Editing an antibody against Csm2

The target is Csm2 from Sutterellaceae, a small subunit of a type III-A CRISPR interference complex. The site is mostly helical, taking in a stretch near the N terminus, a charged helix, and the C-terminal helix and tail.

Target sequence: MANNTTSYASSALPKISLESDSSELYADTAEEAARCCRSTKCNKQAQLRRFYDELVMWHEKVFNKQTAEEQEKCFRELLPFIQMMRAKAAYAQSRDLIDQNFRDLFNNLIREVKSPKTLHAAKLFFEAFLGFEKYFESLNKRN

Starting antibody Fv: VH: EVQLVESGGGLIQPGGSLRLSCAASGLDLEGRRLHWVRQAPGKGLEWVSVLAPNGTPYYADSVKGRFTISRNNSKNTLYLQMNSLRAEDTAIYYCARHRLLSLRSWGQGTLVTVSS VL: DIQMTQSPSSVSASVGDRVTITCRASQGIGKYLAWYQQKPGKAPQLLIYAADKLHSGVPPRFSGSGSGTDFTLTITSLQPEDFASYYCQQTYEYPPATFGGGTKVEIK

Co-folded model of the target and the binder:
């Protein structure tokens, strides 16, 4: 049987640029990302929130420092562990907890974390993304 | 204030080509989902094309292979290249911007008439 | 592709009337439906998104309802400015971003 795959391939994911910190990042881009990550069998809110909670933890460790200089130093020391979240996403995918679209979105997001500023933007983006994902989930429940 | 202004419509013979423009102000078009929608005289709205945020184009079957959607980010302008025009392509063409599961910003439209 | 069947194609009504317009999707689309109003010679304008949420500035006499395949736009107490064409659109998948055939609301 010929296969028309999901409505949203990974190539339809929006590009994420954390350096601009534009309002579109937390609105249009997050909305489109959430649309691409709609799934009936994986990408459950509880699973996605675990990734968000870890990102928040790293964010808190950096931003609990008092000065920008201390934040930058702390960020540089923690960057390897922040990047290790990408491996955790690969593992979650191998367990069918997330799909390719979310795996690619998350990888792209974490790759763009290069400074305390972009770490903060990543946290806000993911927060907006989860908001839209929950909103779309509420629209699907009565289909 | 978001404004979308279409231009480039006109009278053309069947088989001809036209390029429509949609210039935006108050909104950067890069990274946004953008649509062309048309309306033949006295008829309803017909979706024509969308440019996804990543730049991937999609087309209605009726225009596939003849129309090309594109965007120039430095000019903040969306385009619709229309080739091999037919009489049934006669319509007002609107550009529109998607947000929150709807087309929220619309241009005023530009008329394309395809006749001998 | 998801087809949207809209009815009636036209309705004649008087100021003050209650007008009901229906839209049916060829498959379940949850609440992924928008309604647009188009006055003569003008571009369409959003009325309702997500099946039942009024867009900013839309008068409360407009309401939307439905989920799945069957949707309704209701205008309570029709006003002179409401004589226009109305379109539904599924916002579940695009391509294609399919519209209903439209309903023209005319003065009786």
């Amino acid at each position: 049987m010929a296969n028309n795959t999901t409505s949203y391939a990974s190539s339809a994911l929006p590009k994420i640029s954390l350096e601009s910190d534009s309002s579109e990042l937390y609105a249009d881009t997050a909305e489109e990302a959430a649309r691409c990550c709609r799934s009936t069998k994986c990408n459950k809110q509880a699973q996605l929130r675990r990734f968000y909670d870890e990102l928040v933890m790293w964010h808190e460790k950096v931003f609990n420092k008092q000065t920008a200089e201390e934040q930058e130093k702390c960020f540089r020391e923690l960057l390897p562990f922040i990047q290790m979240m990408r491996a955790k996403a690969a593992y979650a995918q191998s367990r069918d907890l997330i799909d390719q679209n979310f795996r690619d979105l998350f990888n792209n997001l974490i790759r763009e974390v290069k400074s305390p500023k972009t770490l903060h933007a990543a946290k806000l983006f993911f927060e907006a993304f989860l908001g839209f994902e929950k909103y779309f989930e509420s629209l699907n429940k009565r289909n | 204030e978001v404004q979308l202004v279409e231009s480039g419509g006109g009278l053309i013979q069947p088989g001809g080509s036209l390029r429509l423009s949609c210039a935006a102000s108050g909104l950067d078009l890069e990274g946004r989902r953008l649509h062309w929608v048309r309306q033949a005289p006295g008829k309803g709205l017909e979706w024509v094309s969308v440019l996804a945020p990543n730049g991937t184009p999609y087309y209605a079957d009726s225009v596939k292979g003849r129309f090309t959607i594109s965007r120039n980010n430095s000019k903040n302008t969306l385009y619709l290249q229309m080739n091999s025009l037919r009489a049934e392509d006669t319509a007002i063409y609107y550009c529109a911007r998607h947000r929150l599961l709807s087309l929220r910003s619309w241009g005023q439209g530009t008329l394309v008439t395809v006749s001998s | 592709d998801i087809q949207m069947t809209q009815s009636p194609s036209s309705v004649s009504a008087s100021v003050g009337d209650r007008v009901t317009i229906t839209c049916r999707a060829s498959q379940g689309i949850g609440k992924y439906l928008a309604w647009y109003q188009q006055k003569p010679g003008k571009a369409p304008q959003l009325l309702i998104y997500a099946a039942d949420k009024l867009h900013s500035g839309v008068p409360p006499r407009f309401s939307g309802s439905g989920s799945g395949t069957d949707f309704t736009l209701t205008i309570t107490s029709l006003q002179p400015e409401d004589f226009a064409s109305y379109y539904c659109q599924q916002t579940y998948e695009y391509p294609p971003a399919t519209f209903g055939g439209g309903t023209k609301v005319e003065i009786k």

Every structure and every effect on binding described here is computed, and none is measured. Numbering runs sequentially along each chain. Binder residues carry the label VH or VL, and unlabelled residues belong to the target. Each mutant is compared with the parent, the best design up to that point.

Would VH R32K/P53I hurt the binder's predicted grip on the target?

Result: No, it is predicted to improve it. In CDR-H1, arginine forms salt bridges with E24 and D28; lysine lies against both but bridges only to E24. In CDR-H2, isoleucine packs against D28 and E32, where proline meets P14 and E32. VH N54 also gains a hydrogen bond to the L13 backbone, and VL Y94 one to E32. The loops may settle better against the target, though neither edit can be credited alone. Both are carried forward.

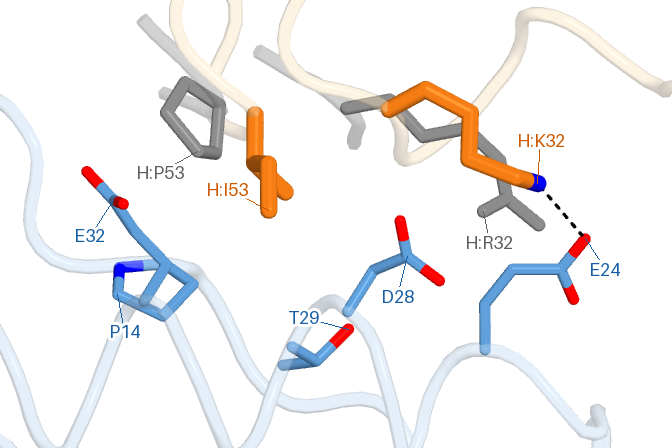
VH R32K/P53I near P14, E24, D28 and E32, with old side chains gray, new ones orange and target residues blue. In every panel, a dashed line is a polar contact in that particular model; the text goes by what most predictions agree on, which may be fewer bonds.

Is VH H98E likely to strengthen binding?

Result: Yes, predicted binding improves. This CDR-H3 position trades a hydrogen bond with E31 for a salt bridge with R35, while neighbouring VH R99 pairs with E31. Matching both charges on the helix plausibly outweighs the loss of a few contacts elsewhere. The edit joins the parent.

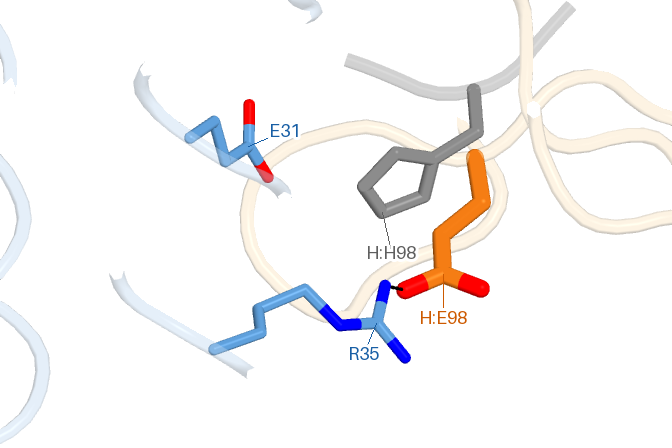
VH H98E beside E31 and R35.

What is the impact of VL Y92K on binding strength?

Result: Computed binding is essentially unaffected. The CDR-L3 tyrosine rests on A2, N3 and N4 and hydrogen-bonds to the backbone there. Lysine makes no lasting contact, and the binder shifts its position. Contacts with the extreme N terminus seem to be worth little. The parent stays.

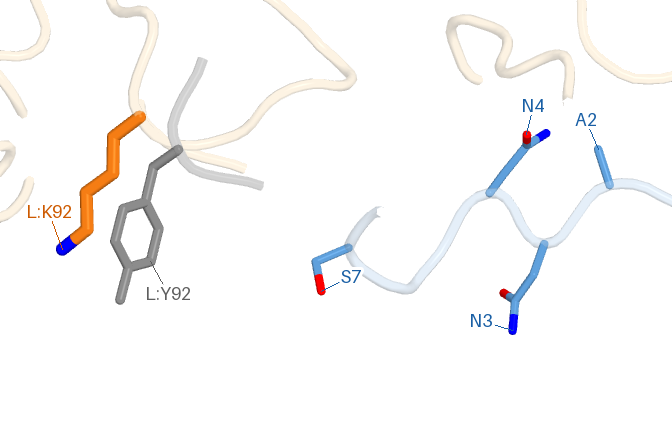
VL Y92K near A2, N3, N4 and S7.

Does the VL E93S mutant retain less affinity than the parent?

Result: No, its predicted affinity is about the same. The glutamate in CDR-L3 only grazes S7, and serine only grazes S7 and Y8, so there is no salt bridge to lose. The edit is not kept.

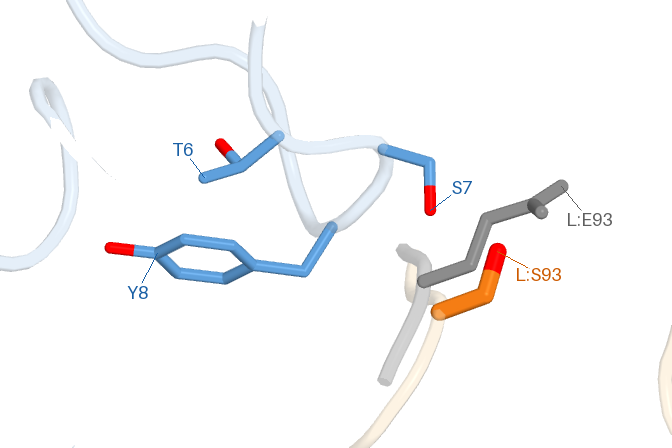
VL E93S near T6, S7 and Y8.

Would VH R33E/VL Y32M loosen the binder's hold?

Result: Yes, predicted binding is far weaker. In CDR-H1, VH R33 pairs with E32 while sitting near the like charge of R35. Glutamate reverses this, pairing with R35 but facing E32. In CDR-L1, tyrosine packs against R38, L139 and N140 and hydrogen-bonds to R38 and N140, whereas methionine keeps only the L139 contact. Charge repulsion, loss of the ring or both could be responsible. Both edits are dropped.

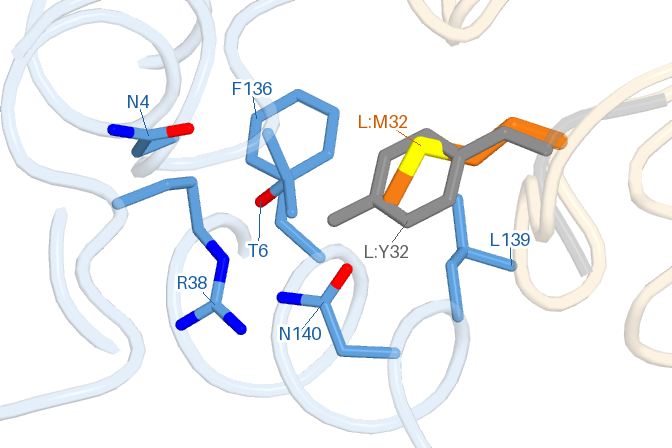
VL Y32M near R38, F136, L139 and N140.

Is VH S102V likely to tighten binding?

Result: No, it is predicted to be neutral. Neither serine nor valine at this CDR-H3 position keeps in touch with the target, so the added nonpolar surface has no partner there. VH L100 loses a backbone hydrogen bond to Y135 at no evident cost. The parent is unchanged.

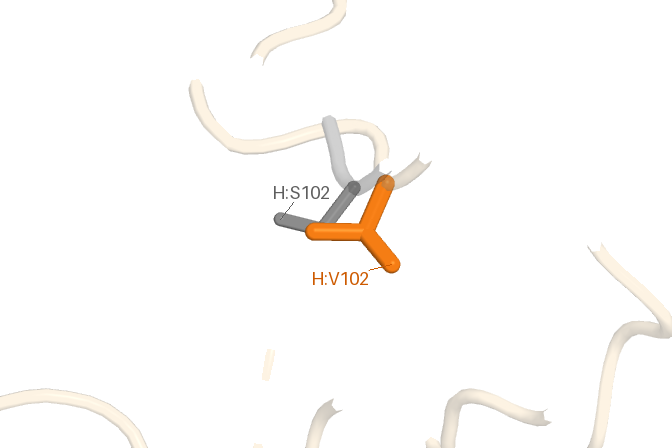
VH S102V, with no target residue near enough to draw.

How does VL Y92R affect binding strength?

Result: Modelled binding stays about level. Arginine gives up the tyrosine's contacts with A2, N3 and N4 and merely brushes T6. As with lysine, the aromatic ring appears dispensable, and the positive charge finds no partner. The edit is set aside.

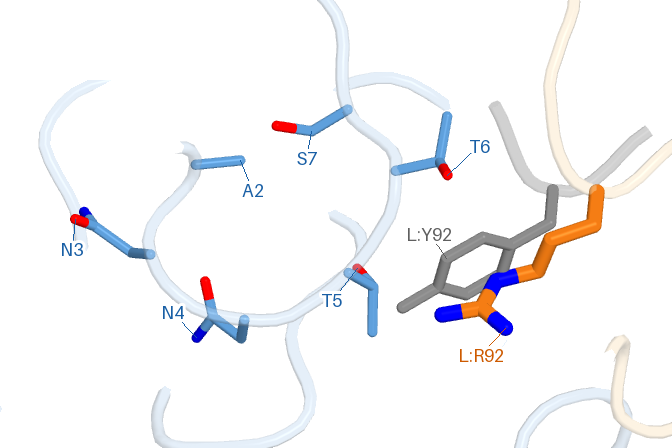
VL Y92R beside the target's N-terminal stretch, A2 to S7.

Does the VH E98K/VL K31N/VL Y94S mutant have less affinity than the parent?

Result: Yes, it is predicted to retain far less. In the parent, VH E98 and VL Y94 both engage R35, and VL K31 in CDR-L1 lies against L139, the two backbones joined by a hydrogen bond. The mutant has no reliable placement on the target, so its contacts cannot be read. Putting lysine near R35 is a plausible cause, but the edits are not separated. None is kept.

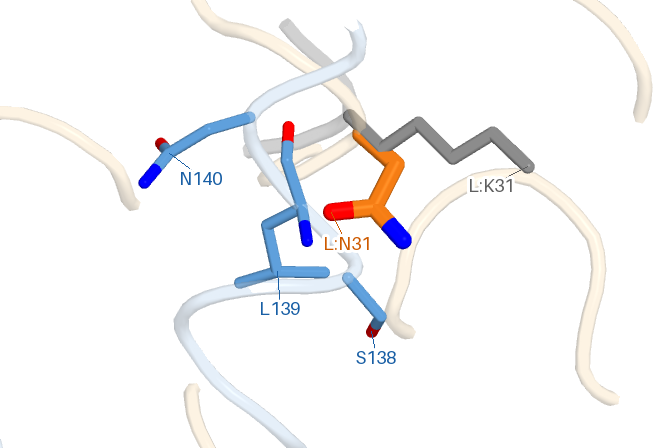
VL K31N near S138, L139 and N140, with the mutant superimposed on the parent's pose.

Would VH I53T hurt the binder's grip?

Result: No, predicted binding holds steady. In the current parent, isoleucine touches P14 and E32; the smaller, more polar threonine touches only E32. A large nonpolar side chain therefore seems unnecessary here. Isoleucine stays.

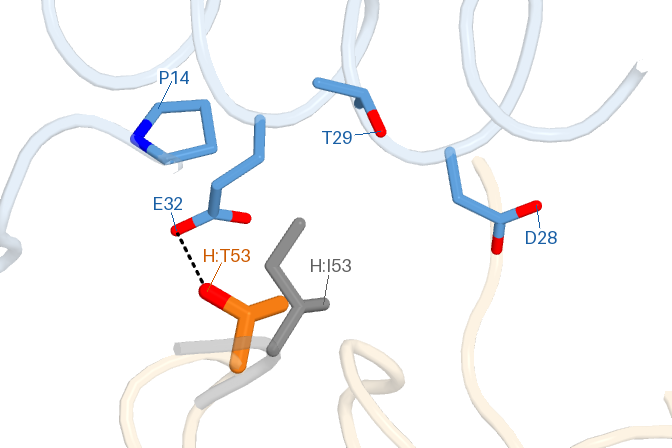
VH I53T near P14, D28, T29 and E32.

Is VH R33K/VH R97M/VL Y92F likely to strengthen binding?

Result: No, it is predicted to weaken it. Lysine preserves the salt bridge with E32, but methionine in CDR-H3 cannot replace the one from VH R97 to D28. The pairing of VH E98 with R35 also disappears. Phenylalanine leaves the N terminus, and its backbone hydrogen-bonds to R38. Since VL position 92 tolerates more drastic changes, the loss of VH R97 is a reasonable suspect, though it is not tested alone. The parent stays.

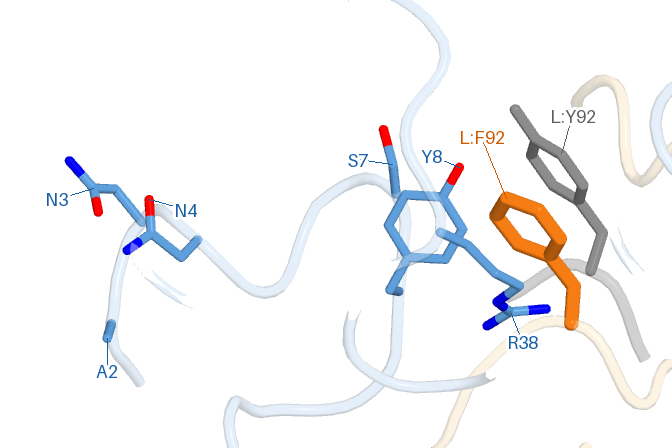
VL Y92F near A2, N3, N4, Y8 and R38.

What does VL Y32F do to binding strength?

Result: Predicted binding strength increases. Removing the hydroxyl ends the hydrogen bonds to R38 and N140, yet the ring still packs against R38, L139 and N140. Farther away, VH N54 gains contact with A12 and a hydrogen bond to the L13 backbone. The ring appears to be the useful part, perhaps because a partly buried hydroxyl barely repays the cost of leaving water. The edit is carried forward.

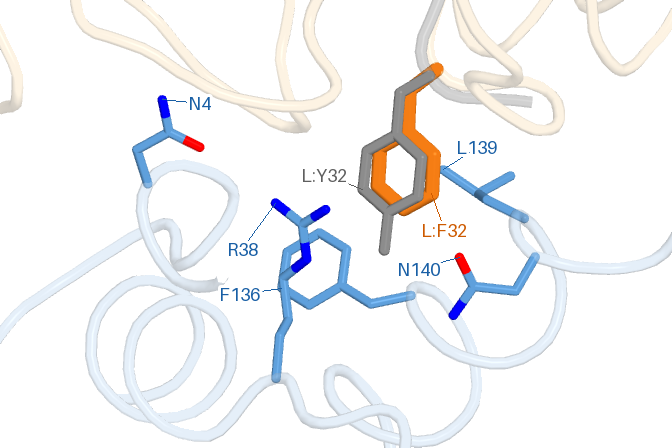
VL Y32F among R38, F136, L139 and N140.

Does the VH N54T mutant retain less affinity than the parent?

Result: Yes, its predicted affinity is far lower. The CDR-H2 asparagine hydrogen-bonds to the backbone of S11, A12 and L13, where a helix gives way to a loop. Threonine packs against A12 and P14 but makes none of those bonds. An amide can both donate and accept hydrogen bonds, and the shorter, branched threonine probably lacks the reach and geometry to stand in. New bonds from VH Y58 and VH L100 do not compensate. Asparagine stays.

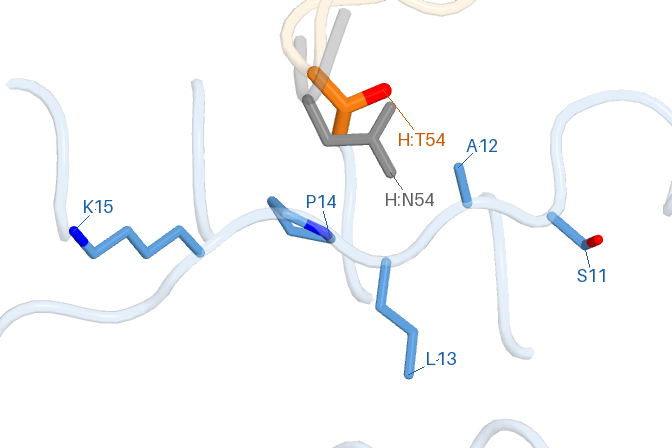
VH N54T beside S11, A12, L13 and P14.

Would VL Y94G weaken the binder's hold?

Result: No, binding is expected to hold steady. The CDR-L3 tyrosine hydrogen-bonds to R35, while glycine only skims S7 to S10. That bond seems expendable, which also makes VL Y94S a less likely cause of the earlier large drop. The edit is not kept.

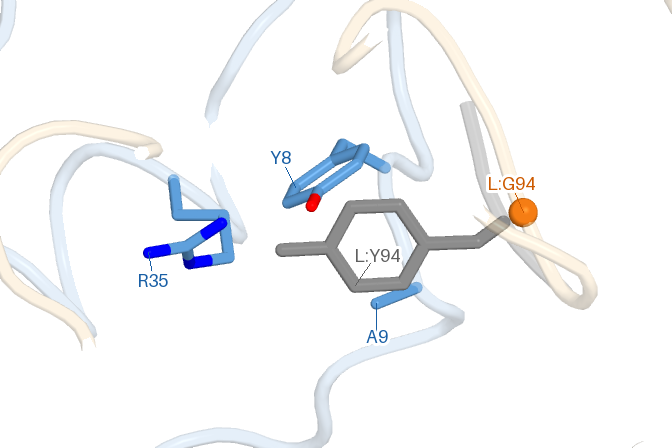
VL Y94G near Y8, A9 and R35.

Is VH G31N/VH A52R/VL A97W likely to strengthen binding?

Result: Yes, the prediction is for stronger binding. All three small residues have little or no contact in the parent. Asparagine in CDR-H1 now hydrogen-bonds to E24, and arginine in CDR-H2 forms a salt bridge with E32, despite lying near R35. Tryptophan in CDR-L3 just reaches Y8. VH R33 also picks up a salt bridge with E31. Fuller use of the acidic residues could explain the gain, but no edit is isolated. All are carried forward.

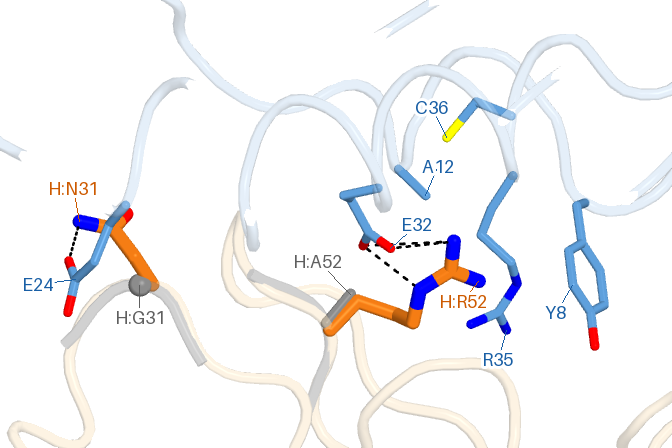
VH G31N/A52R near E24, E32 and R35.

What is the impact of VH Y58A on binding strength?

Result: Computed binding strength decreases. The CDR-H2 tyrosine reaches the Y8 backbone with a hydrogen bond, while alanine is too short to hold any contact. The salt bridge from VH R52 to E32 goes too, so the tyrosine may also help position its neighbours. The edit is dropped.

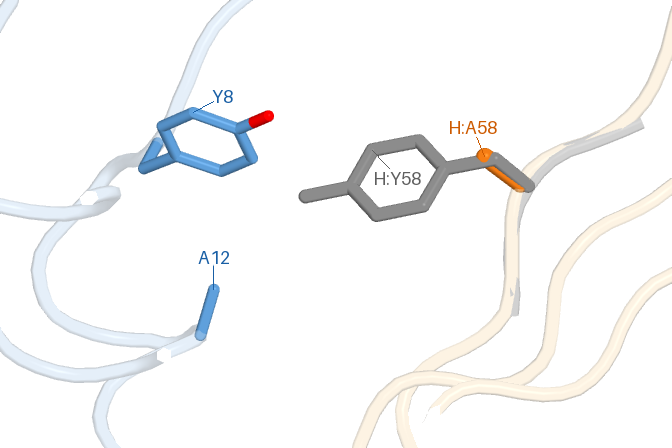
VH Y58A near Y8 and A12.

Does the VH R33V mutant have less affinity than the parent?

Result: No, it is predicted to retain about the same. Arginine bridges to E31 and E32, whereas valine hardly reaches E32, and the pairing of VH E98 with R35 is lost as well. The contacts do not fully explain this tolerance. VH R99 and VH R52 may cover the two glutamates, and removing a positive charge near R35 may offset the loss. The parent stays.

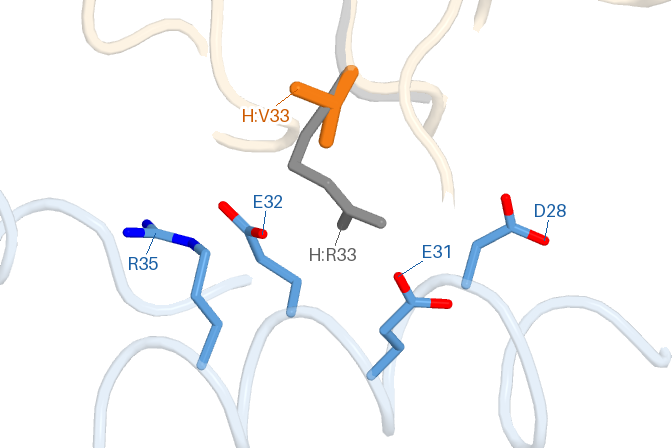
VH R33V near D28, E31, E32 and R35.

The best design overall carries VH G31N/R32K/A52R/P53I/H98E and VL Y32F/A97W. It is predicted to bind far better than the starting antibody, and its interface is modelled with confidence.

Final sequence: VH: EVQLVESGGGLIQPGGSLRLSCAASGLDLENKRLHWVRQAPGKGLEWVSVLRINGTPYYADSVKGRFTISRNNSKNTLYLQMNSLRAEDTAIYYCARERLLSLRSWGQGTLVTVSS VL: DIQMTQSPSSVSASVGDRVTITCRASQGIGKFLAWYQQKPGKAPQLLIYAADKLHSGVPPRFSGSGSGTDFTLTITSLQPEDFASYYCQQTYEYPPWTFGGGTKVEIK

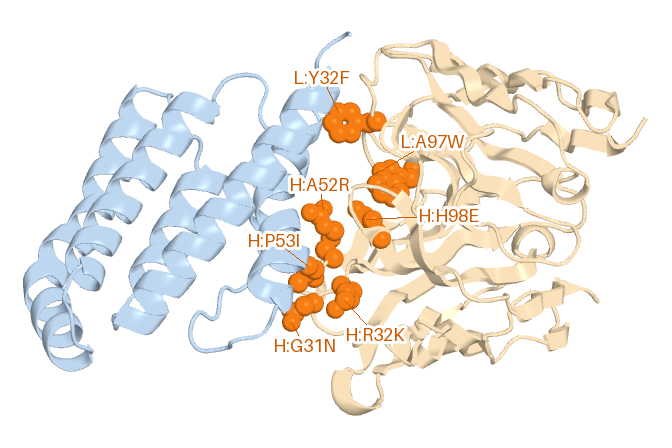
The whole final complex, with the target pale blue, the binder pale orange and side chains that differ from the start shown as orange spheres.

Against this target, the predictions favor side chains that hydrogen-bond to the backbone between Y8 and L13. Asparagine at VH 54 and tyrosine at VH 58 have the clearest support, since replacing either alone lowers predicted binding.

Along the charged helix, they favor basic or polar partners for E24, D28, E31 and E32, supplied by VH N31, K32, R52, R97 and R99, although none of these is tested alone. Near R35, glutamate is preferred to histidine at VH 98. At the C-terminal end, they favor nonpolar packing, with phenylalanine at VL 32 against R38, L139 and N140. VH L100 and L101, never edited, cover F132, Y135 and F136.

The predictions argue against threonine at VH 54 and alanine at VH 58. More tentatively, because these edits come in combinations, they disfavor an acid at VH 33, lysine at VH 98, loss of the charge at VH 97 and loss of the ring at VL 32. The single edits tried at VL 92 to 94 and VH 102, like VH I53T and VH R33V, make little predicted difference.